The target is an acylphosphatase from Planctomycetia.

Target sequence: MNESHSPAGEPGSAAPLRRVRARFTGRVQGVGFRATVRALALQLGRISGWVRNDADGAVTMEAQGDNQRVSALLDAIRREMAGNIRSTVTSEAAPQHPESGFDIRY

Starting minibinder sequence: MTKEELKEEIIKQIAKLDPSLSEEEVKEILEKDGPNPFGDTLLHLIEMAEEQFYQNGEPGKPVQLELPIGDKLYIFIINDDLEILKVEVKDRNQ

Folding the sequences together gives this model.
Amino acid sequence: MNESHSPAGEPGSAAPLRRVRARFTGRVQGVGFRATVRALALQLGRISGWVRNDADGAVTMEAQGDNQRVSALLDAIRREMAGNIRSTVTSEAAPQHPESGFDIRY
Amino acid sequence: MTKEELKEEIIKQIAKLDPSLSEEEVKEILEKDGPNPFGDTLLHLIEMAEEQFYQNGEPGKPVQLELPIGDKLYIFIINDDLEILKVEVKDRNQ
């Protein structure tokens, strides 16, 4: 609880980390999908994780940050890659400590 | 619920939510644009959801399945017994 000072306090510094695992299907490999995901994560900031191609043709991402940033990343991916994504499976994952950066995995 | 039963229920729910589409049209849309060398696209997606219950998901947390069709996004919240807990529909521009 970090609300003991400042009359217009900023409670967001204590916001819990959220981590999601998302798998995207469709025309998602060989189309710049992973690079787009990484660029969006870096542009939003304070998101760590990774994205990779899977052998079954899907793309898997794990992304970690506060709830607002993780939700915004998912929304941005849906918007930017709307013509490529046929479906998405998303679940909560356990946060990782420490983690920095957002990488493309091979 | 079995994976085939969940697949059939997802198709039925989308056709119910969009009366302009028959169940057969929903099935065709979900299978048409992405040949999957490993089988039926929707069944494969359900198998991916099952894997997420067992690997890195928190116990008892539901999995979200998102299916864009046209200008709509259909969202199914599914538990580890493959039961649909909730269905949501959004515009894809939101």
């Amino acid at each position: 609880m970090n609300e003991s000072h400042s009359p217009a306090g900023e409670p967001g510094s204590a916001a819990p980390l959220r981590r999601v695992r998302a798998r995207f299907t469709g025309r998602v490999q060989g189309v710049g999908f992973r690079a787009t995901v990484r660029a969006l994560a870096l542009q939003l900031g304070r998101i760590s994780g990774w994205v990779r191609n899977d052998a079954d043709g899907a793309v898997t991402m794990e992304a970690q940050g506060d709830n607002q940033r993780v939700s915004a990343l998912l929304d941005a991916i849906r918007r930017e890659m709307a013509g490529n994504i046929r479906s998405t499976v998303t679940s909560e994952a356990a946060p990782q400590h420490p983690e920095s950066g957002f990488d493309i995995r091979y | 619920m079995t994976k085939e039963e969940l697949k059939e229920e997802i198709i039925k729910q989308i056709a119910k939510l969009d009366p302009s589409l028959s169940e057969e049209e929903v099935k065709e849309i979900l299978e048409k644009d992405g040949p999957n060398p490993f089988g039926d696209t929707l069944l494969h997606l359900i198998e991916m959801a099952e894997e997420q219950f067992y690997q890195n998901g928190e116990p008892g947390k539901p999995v979200q399945l998102e299916l864009p069709i046209g200008d709509k996004l259909y969202i199914f919240i599914i538990n580890d017994d493959l039961e649909i807990l909730k269905v949501e529909v959004k515009d894809r521009n939101q």

All structures here, and all judgments of whether a mutation helps, harms or preserves binding, are computed rather than measured.

The first mutant changes the binder's asparagine 36 to histidine, glutamine 52 to glycine and leucine 67 to valine, and it seems from the prediction to bind less strongly than the starting design. Gln52, on the binder's third helix, originally lies against target Val89 and hydrogen bonds to target Ser91 and the backbone of Arg21. Asn36, in a loop, and Leu67, on the first strand, only graze the target. The mutant has no reliable modelled pose. Glycine removes a well-connected side chain and can destabilize a helix, but the blame cannot be assigned to one mutation. The starting design remains the current lead.

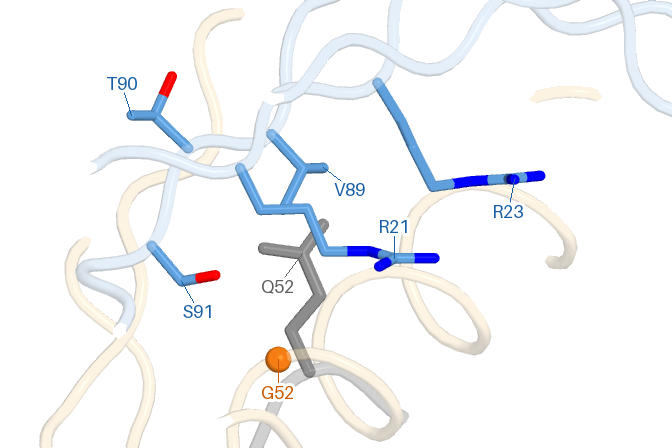
Glutamine 52 to glycine near target Arg21, Val89 and Ser91, with the old side chain in gray, the new one in orange and target residues in blue. Each close-up shows one of several predicted models, with close polar atoms joined by dashes; a bond that most other predictions lack is treated as absent in the text.

With glutamate 66 changed to alanine, the binder is predicted to associate about as readily as the current lead. Glu66, on the first strand, forms a salt bridge with target Arg78, rests against target Thr88 and pairs with it backbone to backbone. Alanine keeps only the backbone hydrogen bond, while binder Leu45 picks up contact with target Thr25. The salt bridge appears dispensable, and the mutation is not kept.

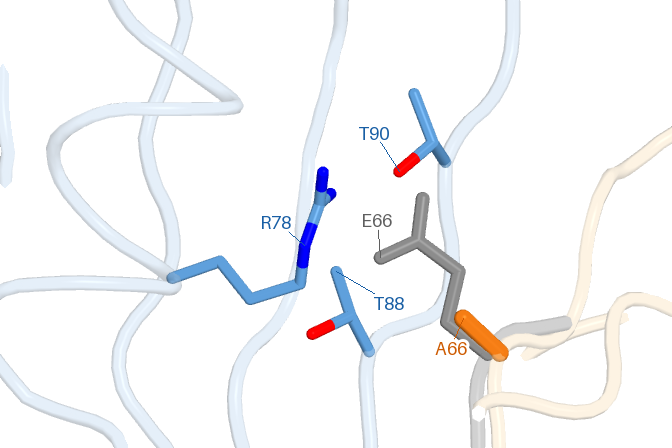
Glutamate 66 to alanine, with target Arg78, Thr88 and Thr90.

When glutamate 51 is changed to leucine, predicted engagement of the target wanes. Glu51 reaches from the third helix to form a salt bridge with target Arg23. Leucine cannot complement that charge, and the mutant finds no dependable pose. This ion pair probably matters more than the one at position 66, and Glu51 stays.

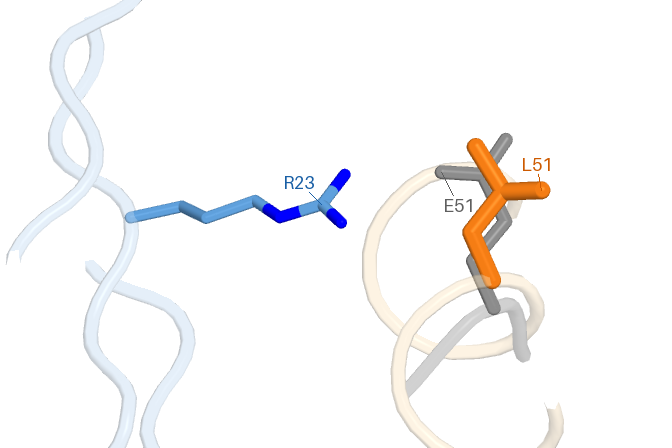
Glutamate 51 to leucine, with target Arg23.

Following mutation of leucine 65 to phenylalanine, computed binding is essentially unaltered. Leu65, on the first strand, just brushes target Thr88 and Val89. The larger ring settles against Val89, and binder Pro35 gains contact with target Arg27. The extra packing brings no clear benefit, so the current lead stands.

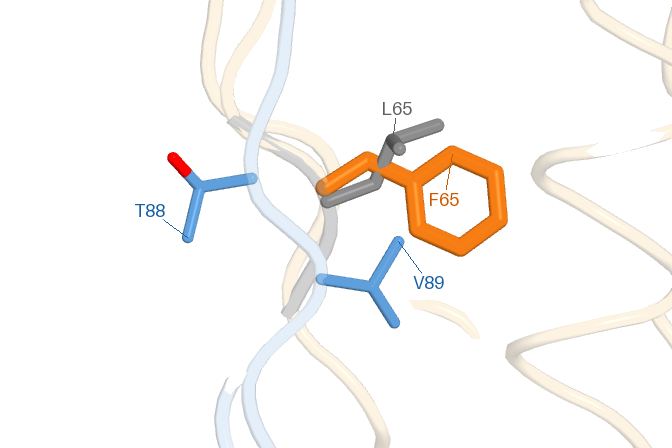
Leucine 65 to phenylalanine, with target Thr88 and Val89.

Relative to the current lead, changing the binder's arginine 92 to isoleucine makes the predicted interaction stronger. This loop arginine donates a hydrogen bond to the backbone of target Ala82, whereas isoleucine merely skims target Arg78. Contacts alone do not explain the gain, though removing a positive charge near an arginine of the target may relieve repulsion. This mutant becomes the current lead.

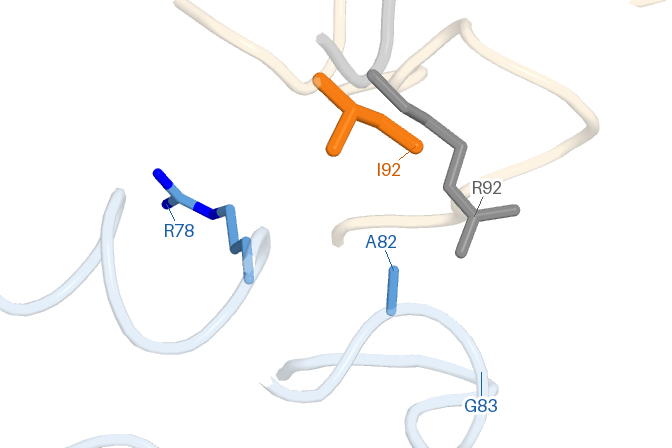
Arginine 92 to isoleucine, with target Arg78, Ala82 and Gly83.

The sequence with lysine 32 changed to tyrosine is expected to bind the target far more loosely. Lys32 sits in a binder loop and makes only glancing contact with target Arg86, and the mutant cannot be placed with confidence. So small a contact does not account for the loss, but the loop may not tolerate a bulky, rigid ring. Lys32 is retained.

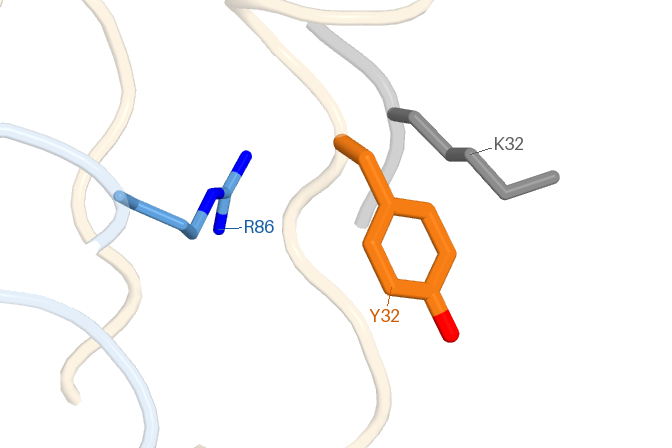
Lysine 32 to tyrosine, with target Arg86.

The glutamate 66 to arginine mutant seems, in the model, to bind far less strongly than the current lead. Here Glu66 hydrogen bonds to target Thr90 in addition to its contacts with target Arg78 and Thr88. Arginine leaves no trustworthy pose and is rejected. Since alanine was tolerated, the likely problem is a long, positive side chain facing Arg78, more than the missing salt bridge.

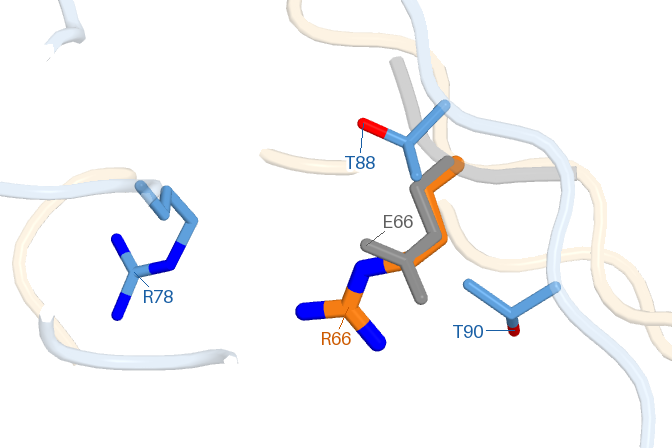
Glutamate 66 to arginine, with target Arg78, Thr88 and Thr90.

Changing glutamine 64 to tyrosine gives a mutant predicted to associate more readily than the current lead. Both residues, on the first strand, lie against target Thr90 and share a backbone hydrogen bond with it, so the contacts offer no explanation. Tyrosine favors strand conformations and may steady this pairing. The mutation is carried forward.

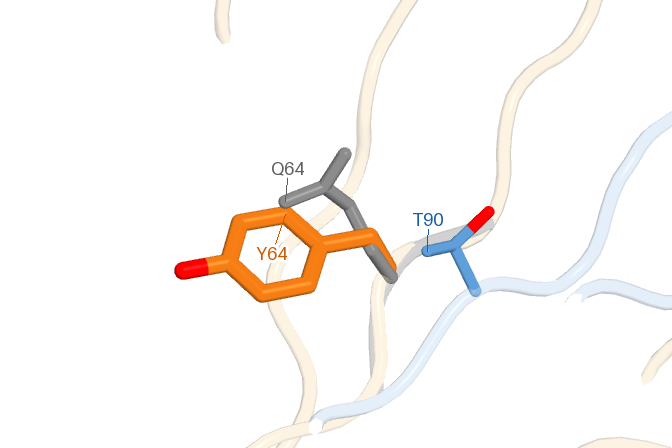
Glutamine 64 to tyrosine, with target Thr90.

With proline 35 changed to leucine, glutamate 51 to asparagine and glutamine 52 to aspartate, modelled engagement falls sharply. Pro35 rests on the target loop at Gly26 and Arg27, while leucine only grazes target Gly26 and Arg86. Asn51 gives up the salt bridge to target Arg23, and Asp52 loses glutamine's hydrogen bonds and its packing on target Arg21, Arg23 and Val89. Neither holds any lasting contact, perhaps because both are too short. Binder Asp40 also lets go of target Arg86. The individual effects cannot be separated, and all three mutations are dropped.

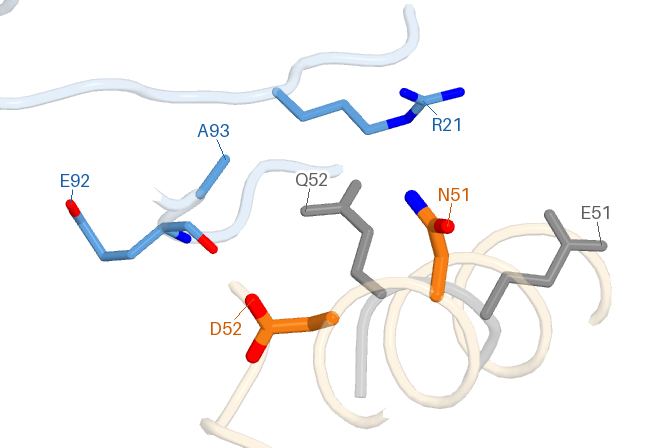
Glutamine 52 to aspartate and glutamate 51 to asparagine, with the old binder laid onto the new pose and target Arg21, Glu92 and Ala93 drawn.

Following mutation of methionine 48 to histidine, predicted binding is reduced. Met48, on the third helix, spreads over target Arg23 and Thr25, but histidine reaches only Arg23. A polar ring probably suits this patch less well than a nonpolar side chain, which can lie along the hydrocarbon stem of the arginine. The current lead is unchanged.

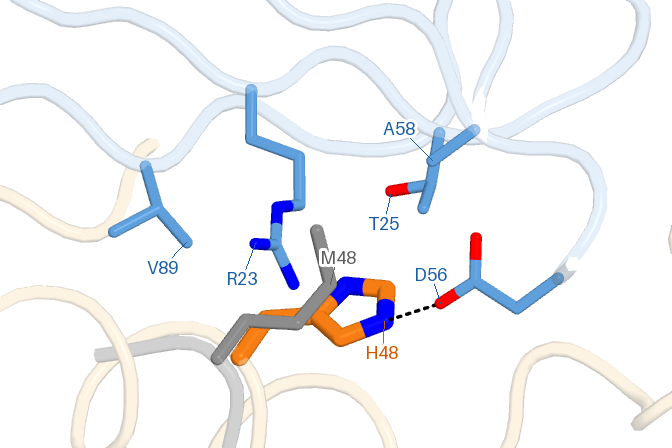
Methionine 48 to histidine, with target Arg23, Thr25, Asp56 and Val89.

Compared with the current lead, lysine 32 to arginine makes the computed interaction neither stronger nor weaker. In this lead the backbone of Lys32 hydrogen bonds to target Arg86. Arg32 has no persistent contact, while binder Leu65 gains one with target Val89. The contrast with tyrosine suggests that the loop accepts a flexible, positive side chain more easily than an aromatic one. The mutation is not adopted.

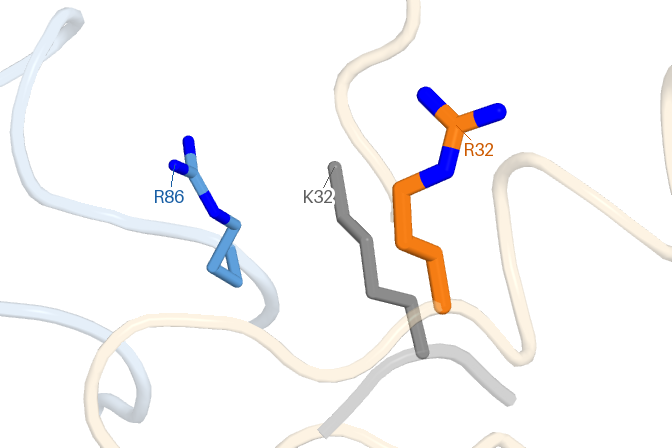
Lysine 32 to arginine, with target Arg86.

The sequence carrying leucine 45 to alanine is predicted to bind more tightly. Leu45, on the third helix, presses on target Ser87, whereas alanine only brushes target Ser87 and Val89. Binder Ala49 now meets Val89 and binder Leu67 meets Ser87, although binder Asp40 loses its salt bridge to target Arg86. Trimming the side chain may let the helix and strand seat more closely on the target. This mutant is the new lead.

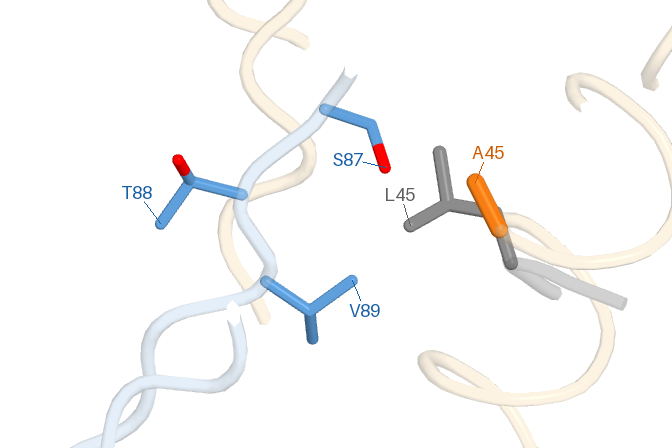
Leucine 45 to alanine, with target Ser87, Thr88 and Val89.

Reverting tyrosine 64 to glutamine seems, by prediction, to make binding less strong than in the current lead. The backbone hydrogen bond to target Thr90 survives, but the packing against it goes. Binder Lys32 loses its bond to target Arg86, and binder Lys61 its salt bridge to target Glu92. New contacts from binder Gln52 and Gln55 to target Arg23 and Arg21, respectively, apparently do not compensate. Tyr64 stays.

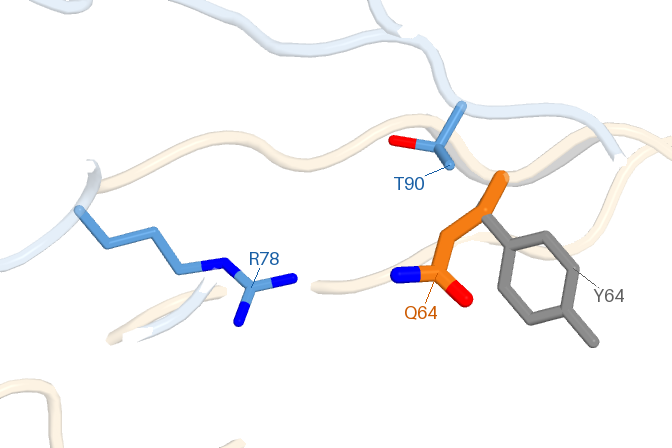
Tyrosine 64 to glutamine, with target Arg78 and Thr90.

The alanine 49 to phenylalanine mutant is predicted to associate far less readily than the current lead. Both side chains contact target Val89 from the third helix. Binder Lys61 trades its salt bridge with target Glu92 for simple packing, and binder Val63 meets target Ser91. These shifts hardly explain so large a loss, but the ring may crowd a space that only fits a small residue. Ala49 is kept.

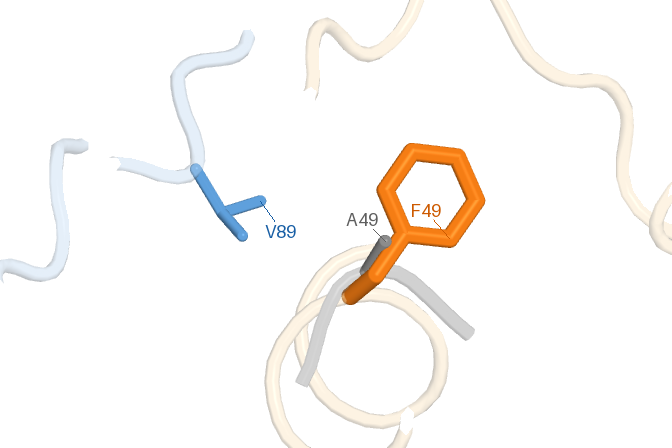
Alanine 49 to phenylalanine, with target Val89.

When leucine 30 becomes isoleucine, glutamate 58 valine and leucine 65 phenylalanine, computed engagement weakens. Ile30, on the second helix, gains a backbone hydrogen bond to target Arg86, which also forms a salt bridge with binder Asp33. Phe65 again rests on target Val89, while binder Leu73 leaves target Arg78. Glu58, in a loop, lies on target Ala93 and hydrogen bonds to the backbone of Ala94. Valine packs on target Glu92 and Ala93 but loses that bond. This is a plausible cause, especially as Phe65 alone was neutral in an earlier lead, but it is not isolated. None of the mutations is kept.

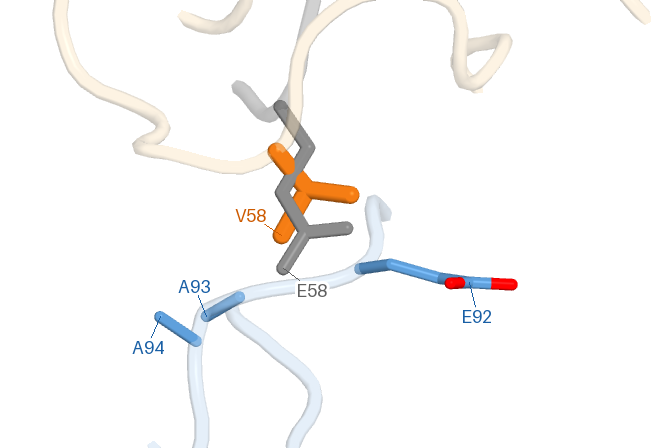
Glutamate 58 to valine, with target Glu92, Ala93 and Ala94.

Following mutation of the binder's lysine 27 to arginine, methionine 48 to isoleucine and glutamine 52 to methionine, predicted binding is enhanced. Position 27, on the second helix, has no stable contact before or after. Ile48 keeps methionine's packing on target Arg23 and Val89 but not Thr25. Met52 gives up glutamine's hydrogen bonds to target Arg21 and Ser91 and lies across target Arg21, Ala22, Arg23, Val89 and Thr90. Binder Ala49 and Tyr64 lose their packing, and Lys61 its salt bridge. Broad nonpolar coverage of the target's sheet may outweigh these losses, though no single mutation can be credited. All three enter the current lead.

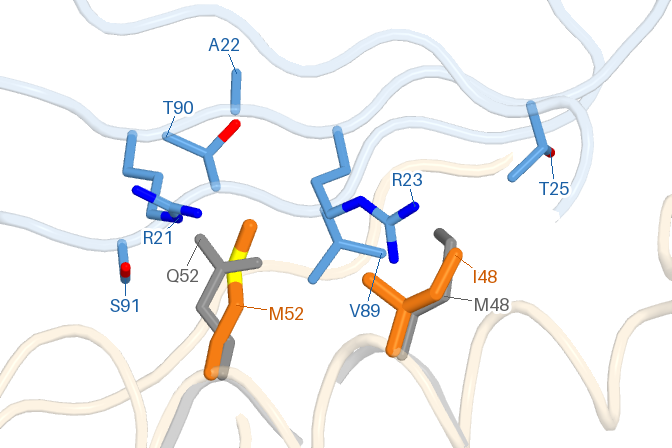
Glutamine 52 to methionine and methionine 48 to isoleucine, with target Arg21, Ala22, Arg23, Thr25, Val89, Thr90 and Ser91.

Against this new lead, tyrosine 64 to glutamine makes the predicted interaction weaker. Either residue makes only the backbone hydrogen bond with target Thr90. Binder Met52 and Val63 gain packing on target Ser91 and Val89, respectively, but binder Asp40 loses its hold on target Gly26 and Arg86. Tyrosine is retained, and its advantage may lie in shaping the binder more than in direct contact.

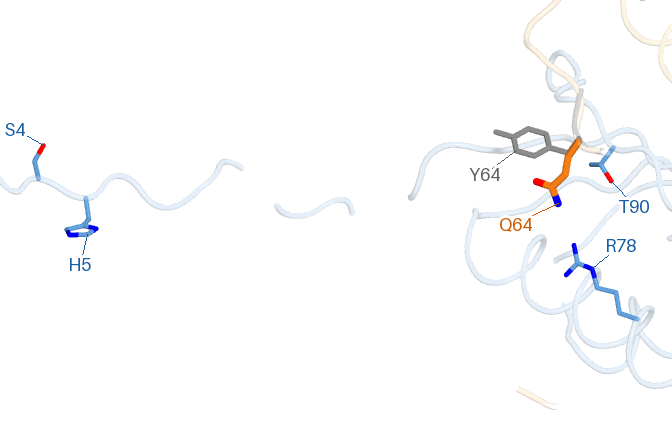
Tyrosine 64 to glutamine, with target Ser4, His5, Arg78 and Thr90.

The sequence containing phenylalanine 53 to leucine is expected to bind with much the same tightness. Neither residue touches the target consistently from this spot on the third helix, which probably explains the indifference. Binder Val63 gains contact with target Val89, and binder Met52 slips off target Ala22. The mutation is not kept.

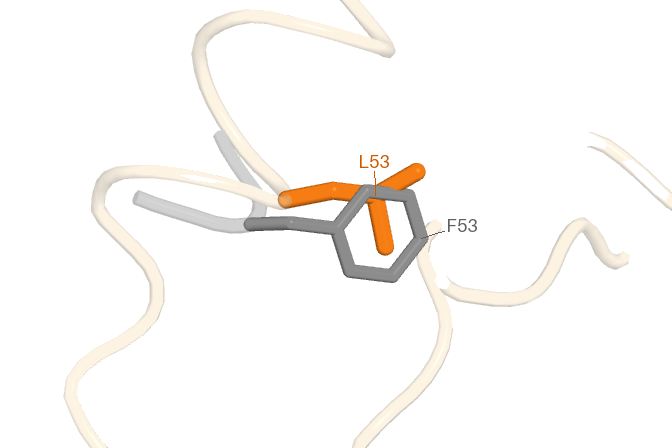
Phenylalanine 53 to leucine, with no target residue close enough to be drawn.

The best design overall combines lysine 27 to arginine, leucine 45 to alanine, methionine 48 to isoleucine, glutamine 52 to methionine, glutamine 64 to tyrosine and arginine 92 to isoleucine. It is predicted to bind far better than the starting design, with a confidently modelled interface.

Final sequence: MTKEELKEEIIKQIAKLDPSLSEEEVREILEKDGPNPFGDTLLHAIEIAEEMFYQNGEPGKPVYLELPIGDKLYIFIINDDLEILKVEVKDINQ

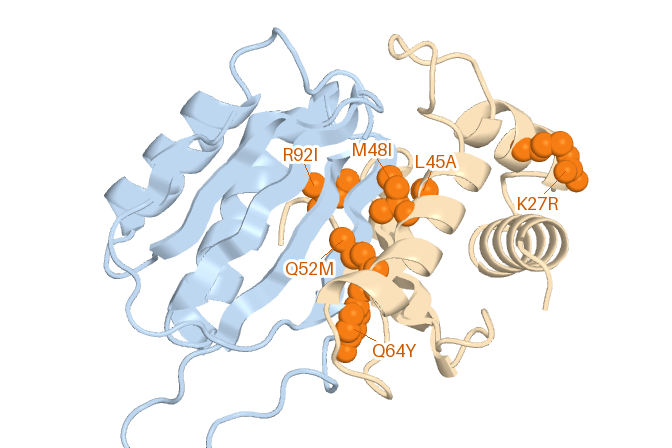
The whole final complex, with the target in pale blue, the binder in pale orange and the side chains that differ from the start as orange spheres.

The predictions favor a binder that pairs a strand with target Thr88 and Thr90 and lays a helix over the sheet around target Arg21, Arg23 and Val89. On the binder's strand, position 64 does better as tyrosine than glutamine, and position 66 accepts glutamate or alanine. On its helix, the favored pattern is small residues at 45 and 49, glutamate at 51 to meet target Arg23, and nonpolar side chains at 48 and 52, although Ile48 and Met52 were only tried together. Around this core, the final model has binder residues 29, 30, 32, 33 and 40 holding target Arg86 through backbone hydrogen bonds, binder His44 bonded to target Asp56, and binder Glu58 bonded to the backbone of target Ala94.

The predictions disfavor arginine at binder positions 66 and 92, both near target Arg78, as well as aromatic bulk at 32 or 49, histidine at 48 and loss of the acid at 51. Glycine or aspartate at 52 and valine at 58 are also suspect, though each appears only alongside other mutations.